The surface this nanobody covers is a mostly helical patch, edged by a short loop, on a lysozyme from Propionivibrio. It mixes hydrophobic side chains with polar and charged ones. The structures here are computed, not measured, so read every effect on binding as a prediction.

The target sequence: MLLARDLEPLEIYLSAVFPDLTQNEFDALASFCFNVGLRAFETSTMFRMLKAGDKTGAANEFGRWIHGGGKELPGLVRRRADERDLFLGR

The starting nanobody: QVQLQESGGGLVQAGGSLRLSCVASGRTSSHNLMVWFRQAPGKERKFVAAIYRDFTNYAESVKGRFTISRDNAKNTVHLQMNSLKPEDTAVYYCHSFDLEDFEYYWGKGTQVTVSS

A model of the two together, with the target as the first chain:
């Protein structure tokens, strides 16, 4: 519940920008935004695809966000796969 | 730090209108989500409306009756409340959430009372 309280404003933001998200899509995007930051999210190909209604394309973009310090990080690879699965309802 | 000051509350008859204002001072940015919440006596605080840049969202119970707007030059957010009902009676809180660093700020609230 502490994490859910911290995410409520972010979910409010996401519903204002993307009015037709399911709960799973909200949860996945909130996790992503919390990790990568809103500035990175708003300038991403994922954001552009979501604005265009291309949820399948947006889901495929999660896997691109796996680097830290110029290296692929296994923890991010797993996190992005989990976020993509959540987004897709799997 | 951000400081928030609400104004515009009061007593109004059902069917009437009020316009709430929230002035933000201190460190502000374009990444702040501005939200109105309300809390009726003995109830939990509930979402009313939000604005981020040009994007808005409303609780179902207020859609079509309330309009949120922003005046960035004055760091002010407004809530135009039309067709007020007794169930709109609550303390209305202005809330700022910085989406980059996840800092929260709350105003002290303004009382809205709608008589039947």
């Amino acid at each position: 519940m502490l994490l859910a309280r911290d995410l409520e404003p972010l979910e409010i933001y996401l519903s204002a920008v993307f009015p037709d998200l399911t709960q799973n899509e909200f949860d996945a995007l909130a996790s992503f935004c919390f990790n990568v930051g809103l500035r990175a999210f708003e300038t991403s190909t994922m954001f552009r695809m979501l604005k265009a209604g291309d949820k399948t394309g947006a889901a495929n973009e999660f896997g691109r966000w796996i680097h830290g310090g110029g290296k692929e990080l296994p923890g991010l690879v797993r996190r992005r796969a989990d976020e993509r699965d959540l987004f897709l309802g799997r | 730090q951000v400081q928030l000051q609400e104004s515009g509350g009061g007593l109004v008859q059902a069917g009437g209108s009020l316009r709430l204002s929230c002035v933000a001072s201190g460190r502000t940015s374009s990444h702040n989500l501005m939200v109105w919440f309300r809390q009726a006596p003995g109830k939990e605080r509930k979402f009313v409306a939000a604005i981020y840049r040009d994007f808005t969202n409303y609780a179902e119970s207020v859609k079509g009756r309330f309009t949120i707007s922003r005046d960035n030059a004055k760091n002010t957010v407004h809530l135009q409340m039309n067709s007020l009902k007794p169930e709109d009676t609550a303390v209305y809180y202005c809330h700022s959430f910085d989406l980059e660093d996840f800092e929260y700020y709350w105003g002290k609230g303004t009382q809205v009372t709608v008589s039947s």

Both chains are numbered sequentially, with no antibody numbering scheme. Every swap is made in the binder, and each round is compared with the running best, initially the starting design.

What would you expect leucine 33 to isoleucine to do to the predicted strength of binding? Probably weaken it. The swap moves a branch closer to the backbone in CDR1, but neither version settles into a reliable pose, so contacts cannot explain the drop. Leu33 stays.

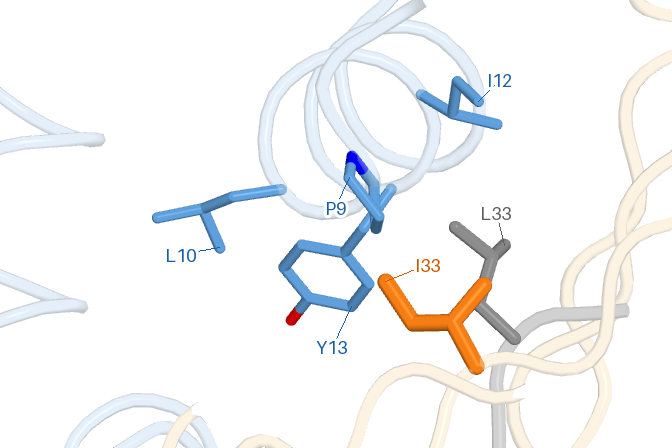
Leucine 33 to isoleucine near the target's Pro9, Ile12 and Tyr13, with the old side chain gray, the new one orange and target residues blue. Only one of the repeated predictions is pictured each time, with dashes for its possible hydrogen bonds; the discussion ignores those that don't recur across predictions.

Are asparagine 57 to lysine and tyrosine 104 to glutamate, together, deleterious to predicted binding? No, they are advantageous. A credible pose appears, with Lys57 in CDR2 hydrogen-bonding to the target's Ser15 and resting against Ser15 and Ala16. Glu104 in CDR3 makes no lasting contact, though neither swap can be credited alone. Both enter the running best.

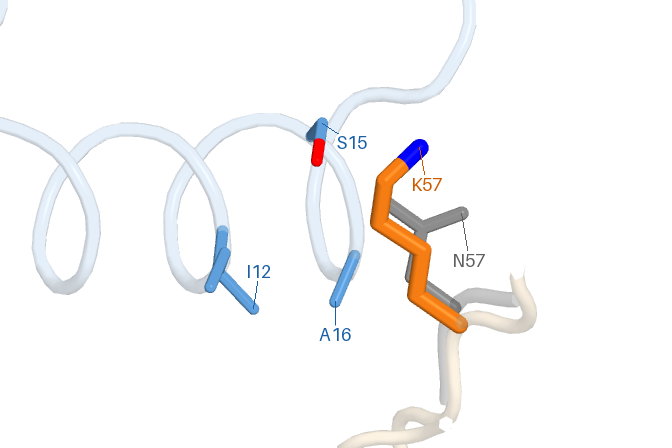
Asparagine 57 to lysine, with the target's Ile12, Ser15 and Ala16.

Suppose lysine 57 to serine and phenylalanine 102 to isoleucine were present. Would the nanobody be a poorer binder in the model? No, about as good as before. Ser57 keeps the target's Ala16 but loses Ser15, and Ile102 in CDR3 gives up the old ring's contact with the target's Phe34. Those contacts seem dispensable at this stage. The running best stands.

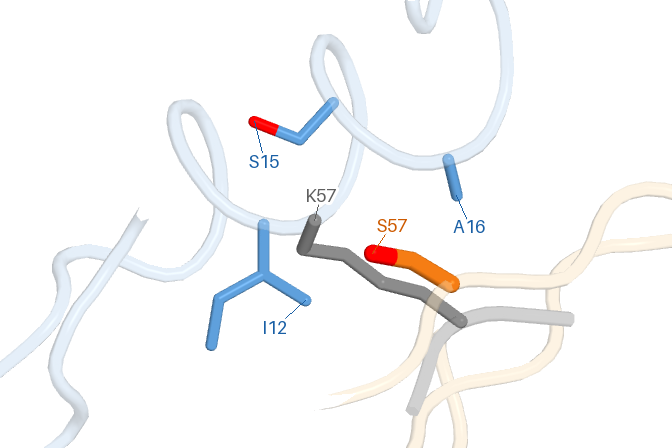
Lysine 57 to serine, with the target's Ile12, Ser15 and Ala16.

Does the variant with leucine 33 to tyrosine and phenylalanine 102 to methionine gain or lose predicted affinity? It loses a great deal. Leu33 had nestled against the target's Pro9, Ile12 and Tyr13, and Phe102 against its Phe34; now no dependable pose remains. Since position 102 has just tolerated isoleucine, crowding by the bulky Tyr33 is a plausible but unproven cause. Both swaps are dropped.

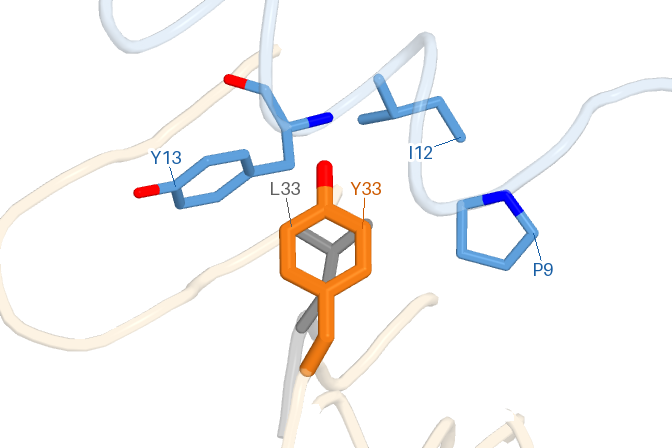
Leucine 33 to tyrosine, with the target's Pro9, Ile12 and Tyr13.

Lysine 57 to leucine with phenylalanine 102 to tryptophan: keep or toss, for modeled binding? Keep; it improves. Leu57 forgoes the hydrogen bond but touches the target's Ile12 as well as Ser15 and Ala16. The larger ring of Trp102 holds the target's Phe34 and adds Leu10. Although the binder's Leu33 slips off Tyr13, the pair probably buries more hydrophobic surface, and it makes the new running best.

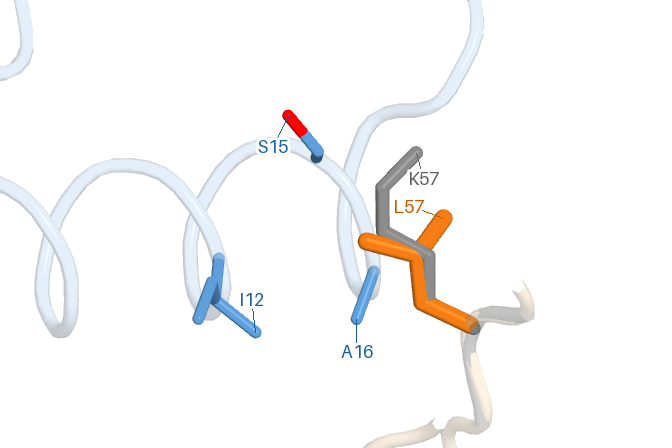
Lysine 57 to leucine, with the target's Ile12, Ser15 and Ala16.

Suppose phenylalanine 55 to alanine were introduced. What would happen to predicted binding? Probably little change at all. Alanine at this CDR2 position still meets the target's Ala16 and Val17, as phenylalanine does, suggesting that the ring adds little here. The running best retains Phe55.

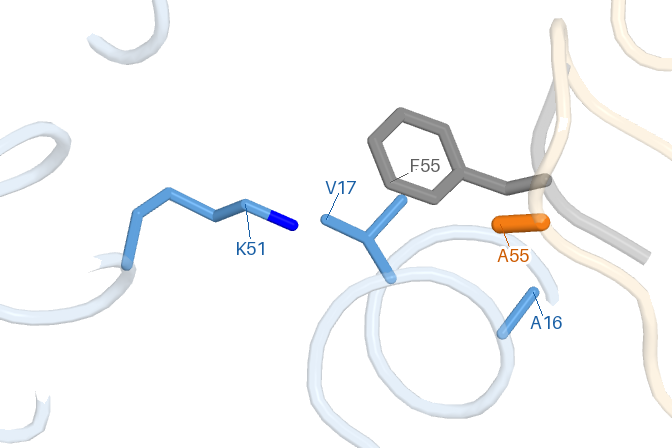
Phenylalanine 55 to alanine, with the target's Ala16, Val17 and Lys51.

What should tyrosine 52 to phenylalanine do to binding strength in the model? Probably weaken it. Tyr52 in CDR2 lies against the target's Tyr13, Leu38 and Glu42 and hydrogen-bonds to Glu42, whereas Phe52 retains only Tyr13. The swap removes just a hydroxyl, which likely anchors the ring to the target's carboxylate. A new contact between the binder's Phe55 and the target's Lys51 does not compensate, and Tyr52 stays.

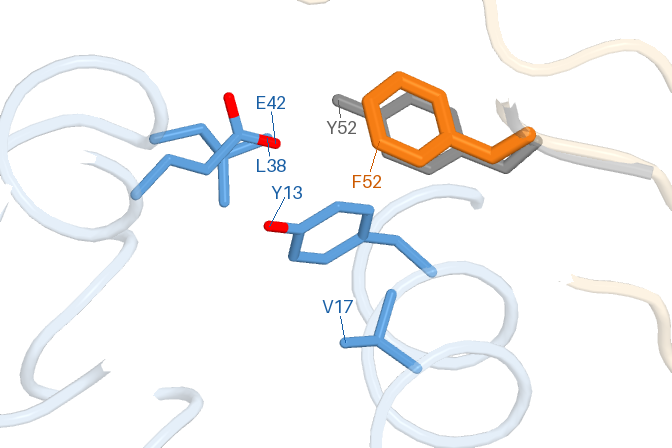
Tyrosine 52 to phenylalanine, with the target's Tyr13, Val17, Leu38 and Glu42.

Is pairing phenylalanine 55 to leucine with leucine 99 to phenylalanine harmful to computed binding? Yes, it is harmful. Leu55 keeps the target's Val17 but loses Ala16. Phe99 in CDR3 adds the target's Pro9 and Leu10 to the Tyr13 and Leu38 that leucine already touches. Meanwhile the binder's Tyr52 parts from Glu42, hydrogen bond included, so the extra packing may come at that anchor's expense. Neither swap is kept.

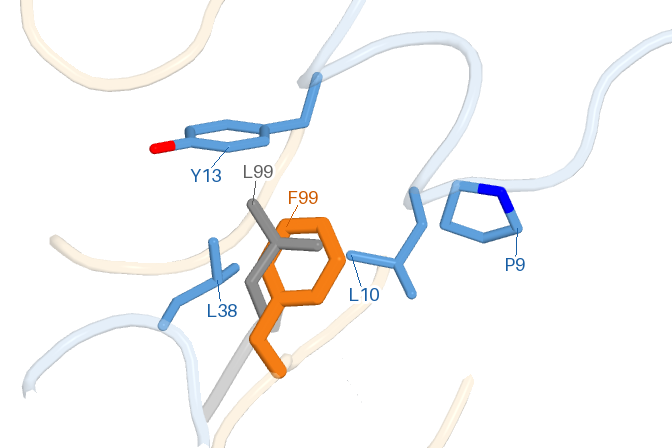
Leucine 99 to phenylalanine, with the target's Pro9, Leu10, Tyr13 and Leu38.

With leucine 33 to glutamine, would the nanobody be expected to bind more poorly? No, about as well as before. Leu33 presses on the target's Pro9 and Ile12. Gln33 lies against Ile12 and Tyr13 and hydrogen-bonds to the backbone of Pro9 and Tyr13. Those bonds may just repay the cost of taking an amide out of water. Leu33 remains.

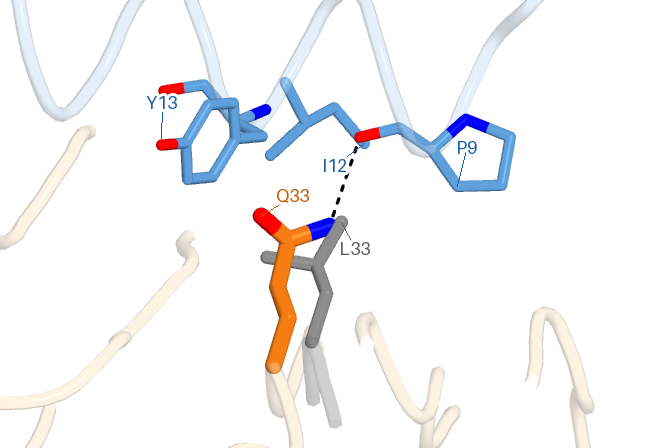
Leucine 33 to glutamine, with the target's Pro9, Ile12 and Tyr13.

Tell me whether combining leucine 33 to isoleucine with threonine 56 to methionine gains or loses modeled affinity. It loses affinity. Ile33 keeps the target's Ile12 and trades Pro9 for Tyr13, while position 56 in CDR2 only grazes the target's Ala16 with either side chain. Isoleucine also fared worse alone, so its branching may fit poorly, though methionine could share the blame. Both are discarded.

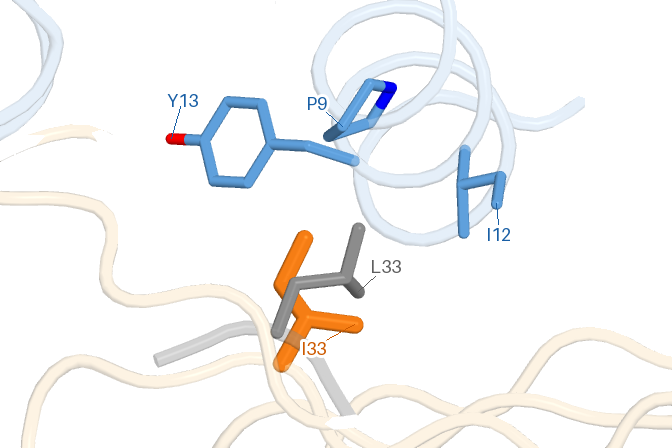
Leucine 33 to isoleucine, with the target's Pro9, Ile12 and Tyr13.

Alanine 50 to tryptophan with leucine 99 to phenylalanine: keep or toss, going by predicted binding? Toss; it worsens sharply. Before, Ala50 in CDR2 brushes the target's Ile12 and Leu99 sits on its Tyr13 and Leu38; afterward, the model finds no convincing pose. Phe99 allowed a pose earlier, hinting that tryptophan is too large for position 50, although it is not tested alone.

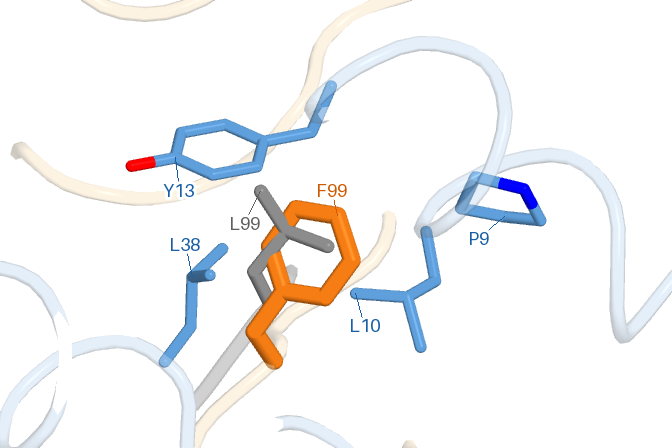
Leucine 99 to phenylalanine, with the target's Pro9, Leu10, Tyr13 and Leu38.

Suppose histidine 31 to arginine and phenylalanine 97 to tryptophan were introduced. What would happen to modeled binding? It would likely improve. His31 in CDR1 only skims the target's Leu38, Arg39 and Glu42. Arg31 forms a salt bridge with Glu42, while the binder's Arg53 loses its own, and sits close to the like-charged Arg39. In CDR3, Phe97 reaches only the target's Pro9, whereas Trp97 spans Pro9, Leu10, Tyr13 and Leu38. The binder's Leu33, Phe47 and Tyr52 also pick up Tyr13, Leu7 and Val17, respectively. Fuller hydrophobic packing may explain the gain, but the swaps share the credit and both join the running best.

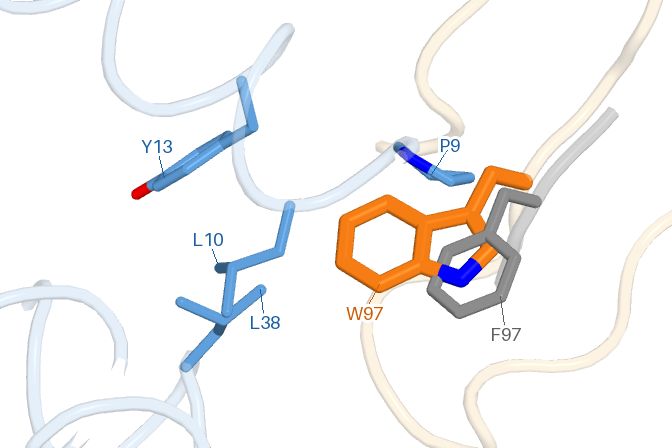
Phenylalanine 97 to tryptophan, with the target's Pro9, Leu10, Tyr13 and Leu38.

What would you expect from arginine 31 to tyrosine plus tryptophan 102 to leucine? Probably weaker binding. Uncharged Tyr31 scarcely meets the target's Glu42, though the binder's Arg53 recovers its salt bridge there. Leu102 has no stable contact where tryptophan covered the target's Leu10 and Phe34, and the binder's Glu104 leaves Pro9. Either the lost charge or the lost packing could be responsible, and neither swap is kept.

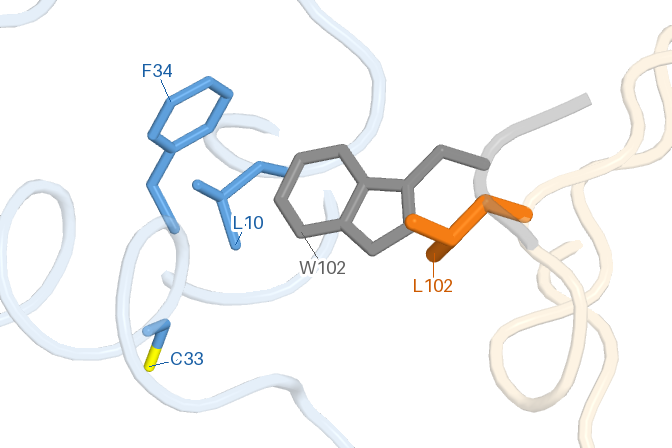
Tryptophan 102 to leucine, with the target's Leu10, Cys33 and Phe34.

Is leucine 57 to asparagine deleterious to predicted binding? Yes, severely. In the running best, Leu57 covers the target's Ser15 and Ala16. Asn57, the starting residue, touches only Ala16, and the binder's Glu104 comes away from Pro9. The polar amide seems a poor substitute for leucine's packing, so Leu57 stays.

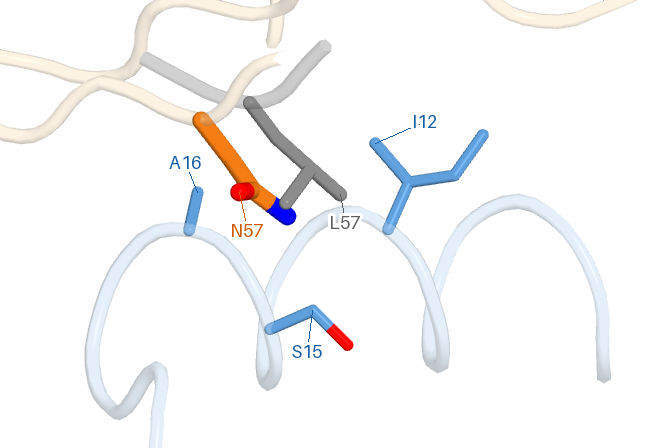
Leucine 57 to asparagine, with the target's Ile12, Ser15 and Ala16.

Suppose phenylalanine 55 to valine and glutamate 104 to methionine were present. Would the modeled nanobody be a poorer binder? Yes, a far poorer one. Phe55 had contacted the target's Ala16, Val17 and Lys51, and Glu104 its Pro9, but the variant has no trustworthy pose. Alanine was tolerated at 55, so losing the ring is an incomplete explanation; valine's branching or the missing charge at 104 might matter. Both are rejected.

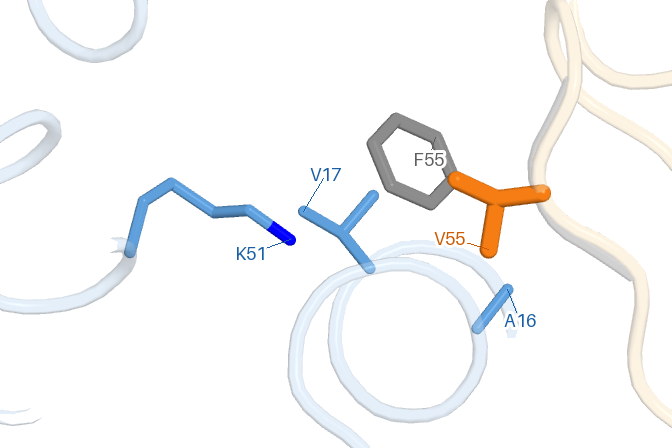
Phenylalanine 55 to valine, with the variant laid onto the earlier design's pose beside the target's Ala16, Val17 and Lys51.

Does the leucine 57 to valine variant gain or lose computed affinity? It loses heavily. Valine is hydrophobic but shorter, keeping the target's Ala16 while missing Ser15, just as asparagine does. Reach and shape appear to matter in this design, although serine lost Ser15 harmlessly in an earlier one that had lysine here. Leu57 is retained.

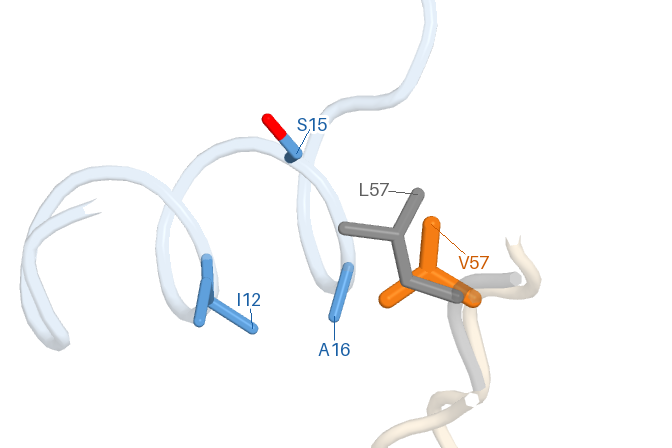
Leucine 57 to valine, with the target's Ile12, Ser15 and Ala16.

Alanine 50 to proline: keep or toss, for expected binding? Toss; it becomes much worse. Pro50 bears more firmly on the target's Ile12 than alanine does, but the binder's Phe47 loses Ile12 and its Tyr52 loses Val17. Proline restricts the backbone and lacks an amide hydrogen, so it may distort the strand and displace nearby side chains.

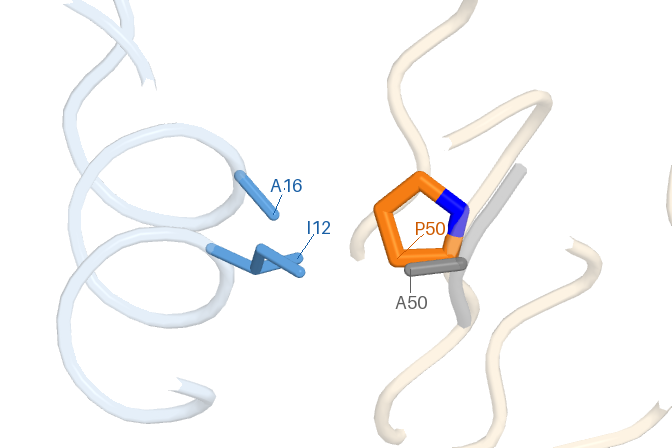
Alanine 50 to proline, with the target's Ile12 and Ala16.

Suppose glutamate 100 to aspartate were introduced. What would happen to predicted binding? It would likely improve. Both acids at this CDR3 position form a salt bridge with the target's Arg39. With aspartate, the binder's Arg31 also packs against Arg39, while its Tyr52 lets go of Val17. The shorter side chain may hold the charge pair more snugly. Asp100 is carried forward.

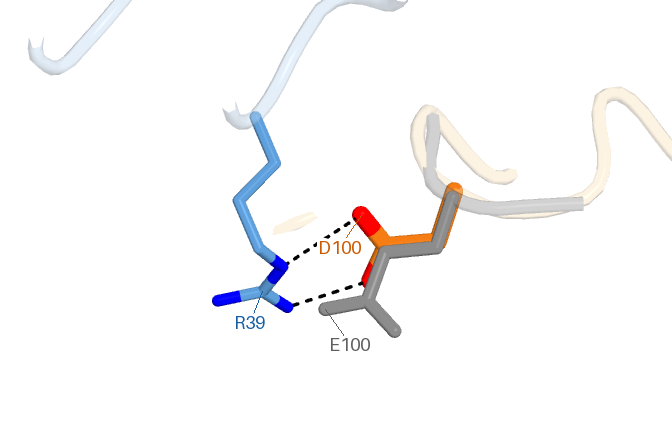
Glutamate 100 to aspartate, with the target's Arg39.

That design is the overall best, with a confidently modeled interface and far better predicted binding than the start. It carries Arg31, Leu57, Trp97, Asp100, Trp102 and Glu104.

Its sequence: QVQLQESGGGLVQAGGSLRLSCVASGRTSSRNLMVWFRQAPGKERKFVAAIYRDFTLYAESVKGRFTISRDNAKNTVHLQMNSLKPEDTAVYYCHSWDLDDWEEYWGKGTQVTVSS

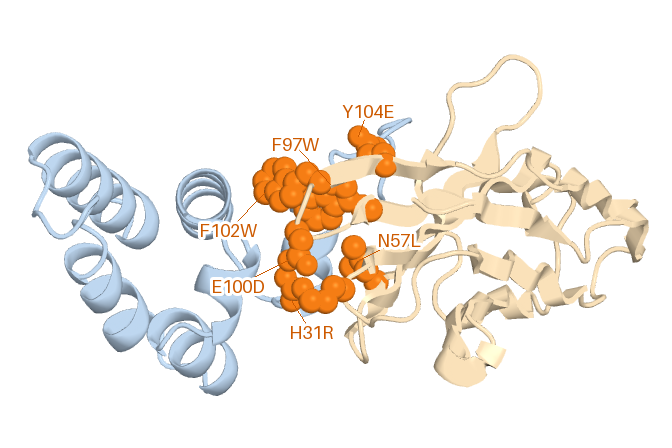
The whole final complex, with the target pale blue, the binder pale orange and side chains that differ from the start as orange spheres.

For this target, the predictions favor broad hydrophobic cover of Pro9, Leu10, Ile12, Tyr13, Phe34 and Leu38. The binder supplies it with tryptophans at 97 and 102 and leucines at 33 and 99, helped by Val35 and Phe47, though glutamine also serves at 33. Leucine is preferred at 57, over the target's Ser15 and Ala16, while 55 accepts phenylalanine or alanine.

Around that core, the models favor polar partners: the Tyr52 hydroxyl and Arg31 for the target's Glu42, a short acid at 100 for its Arg39, and the framework's Arg45, never varied, for its Asp6.

They disfavor isoleucine at 33, proline at 50, phenylalanine at 52, and asparagine or valine at 57. Tyr33, Trp50, Phe99, Val55 and Met104 also warrant caution, although each appears only in paired swaps that lower predicted binding.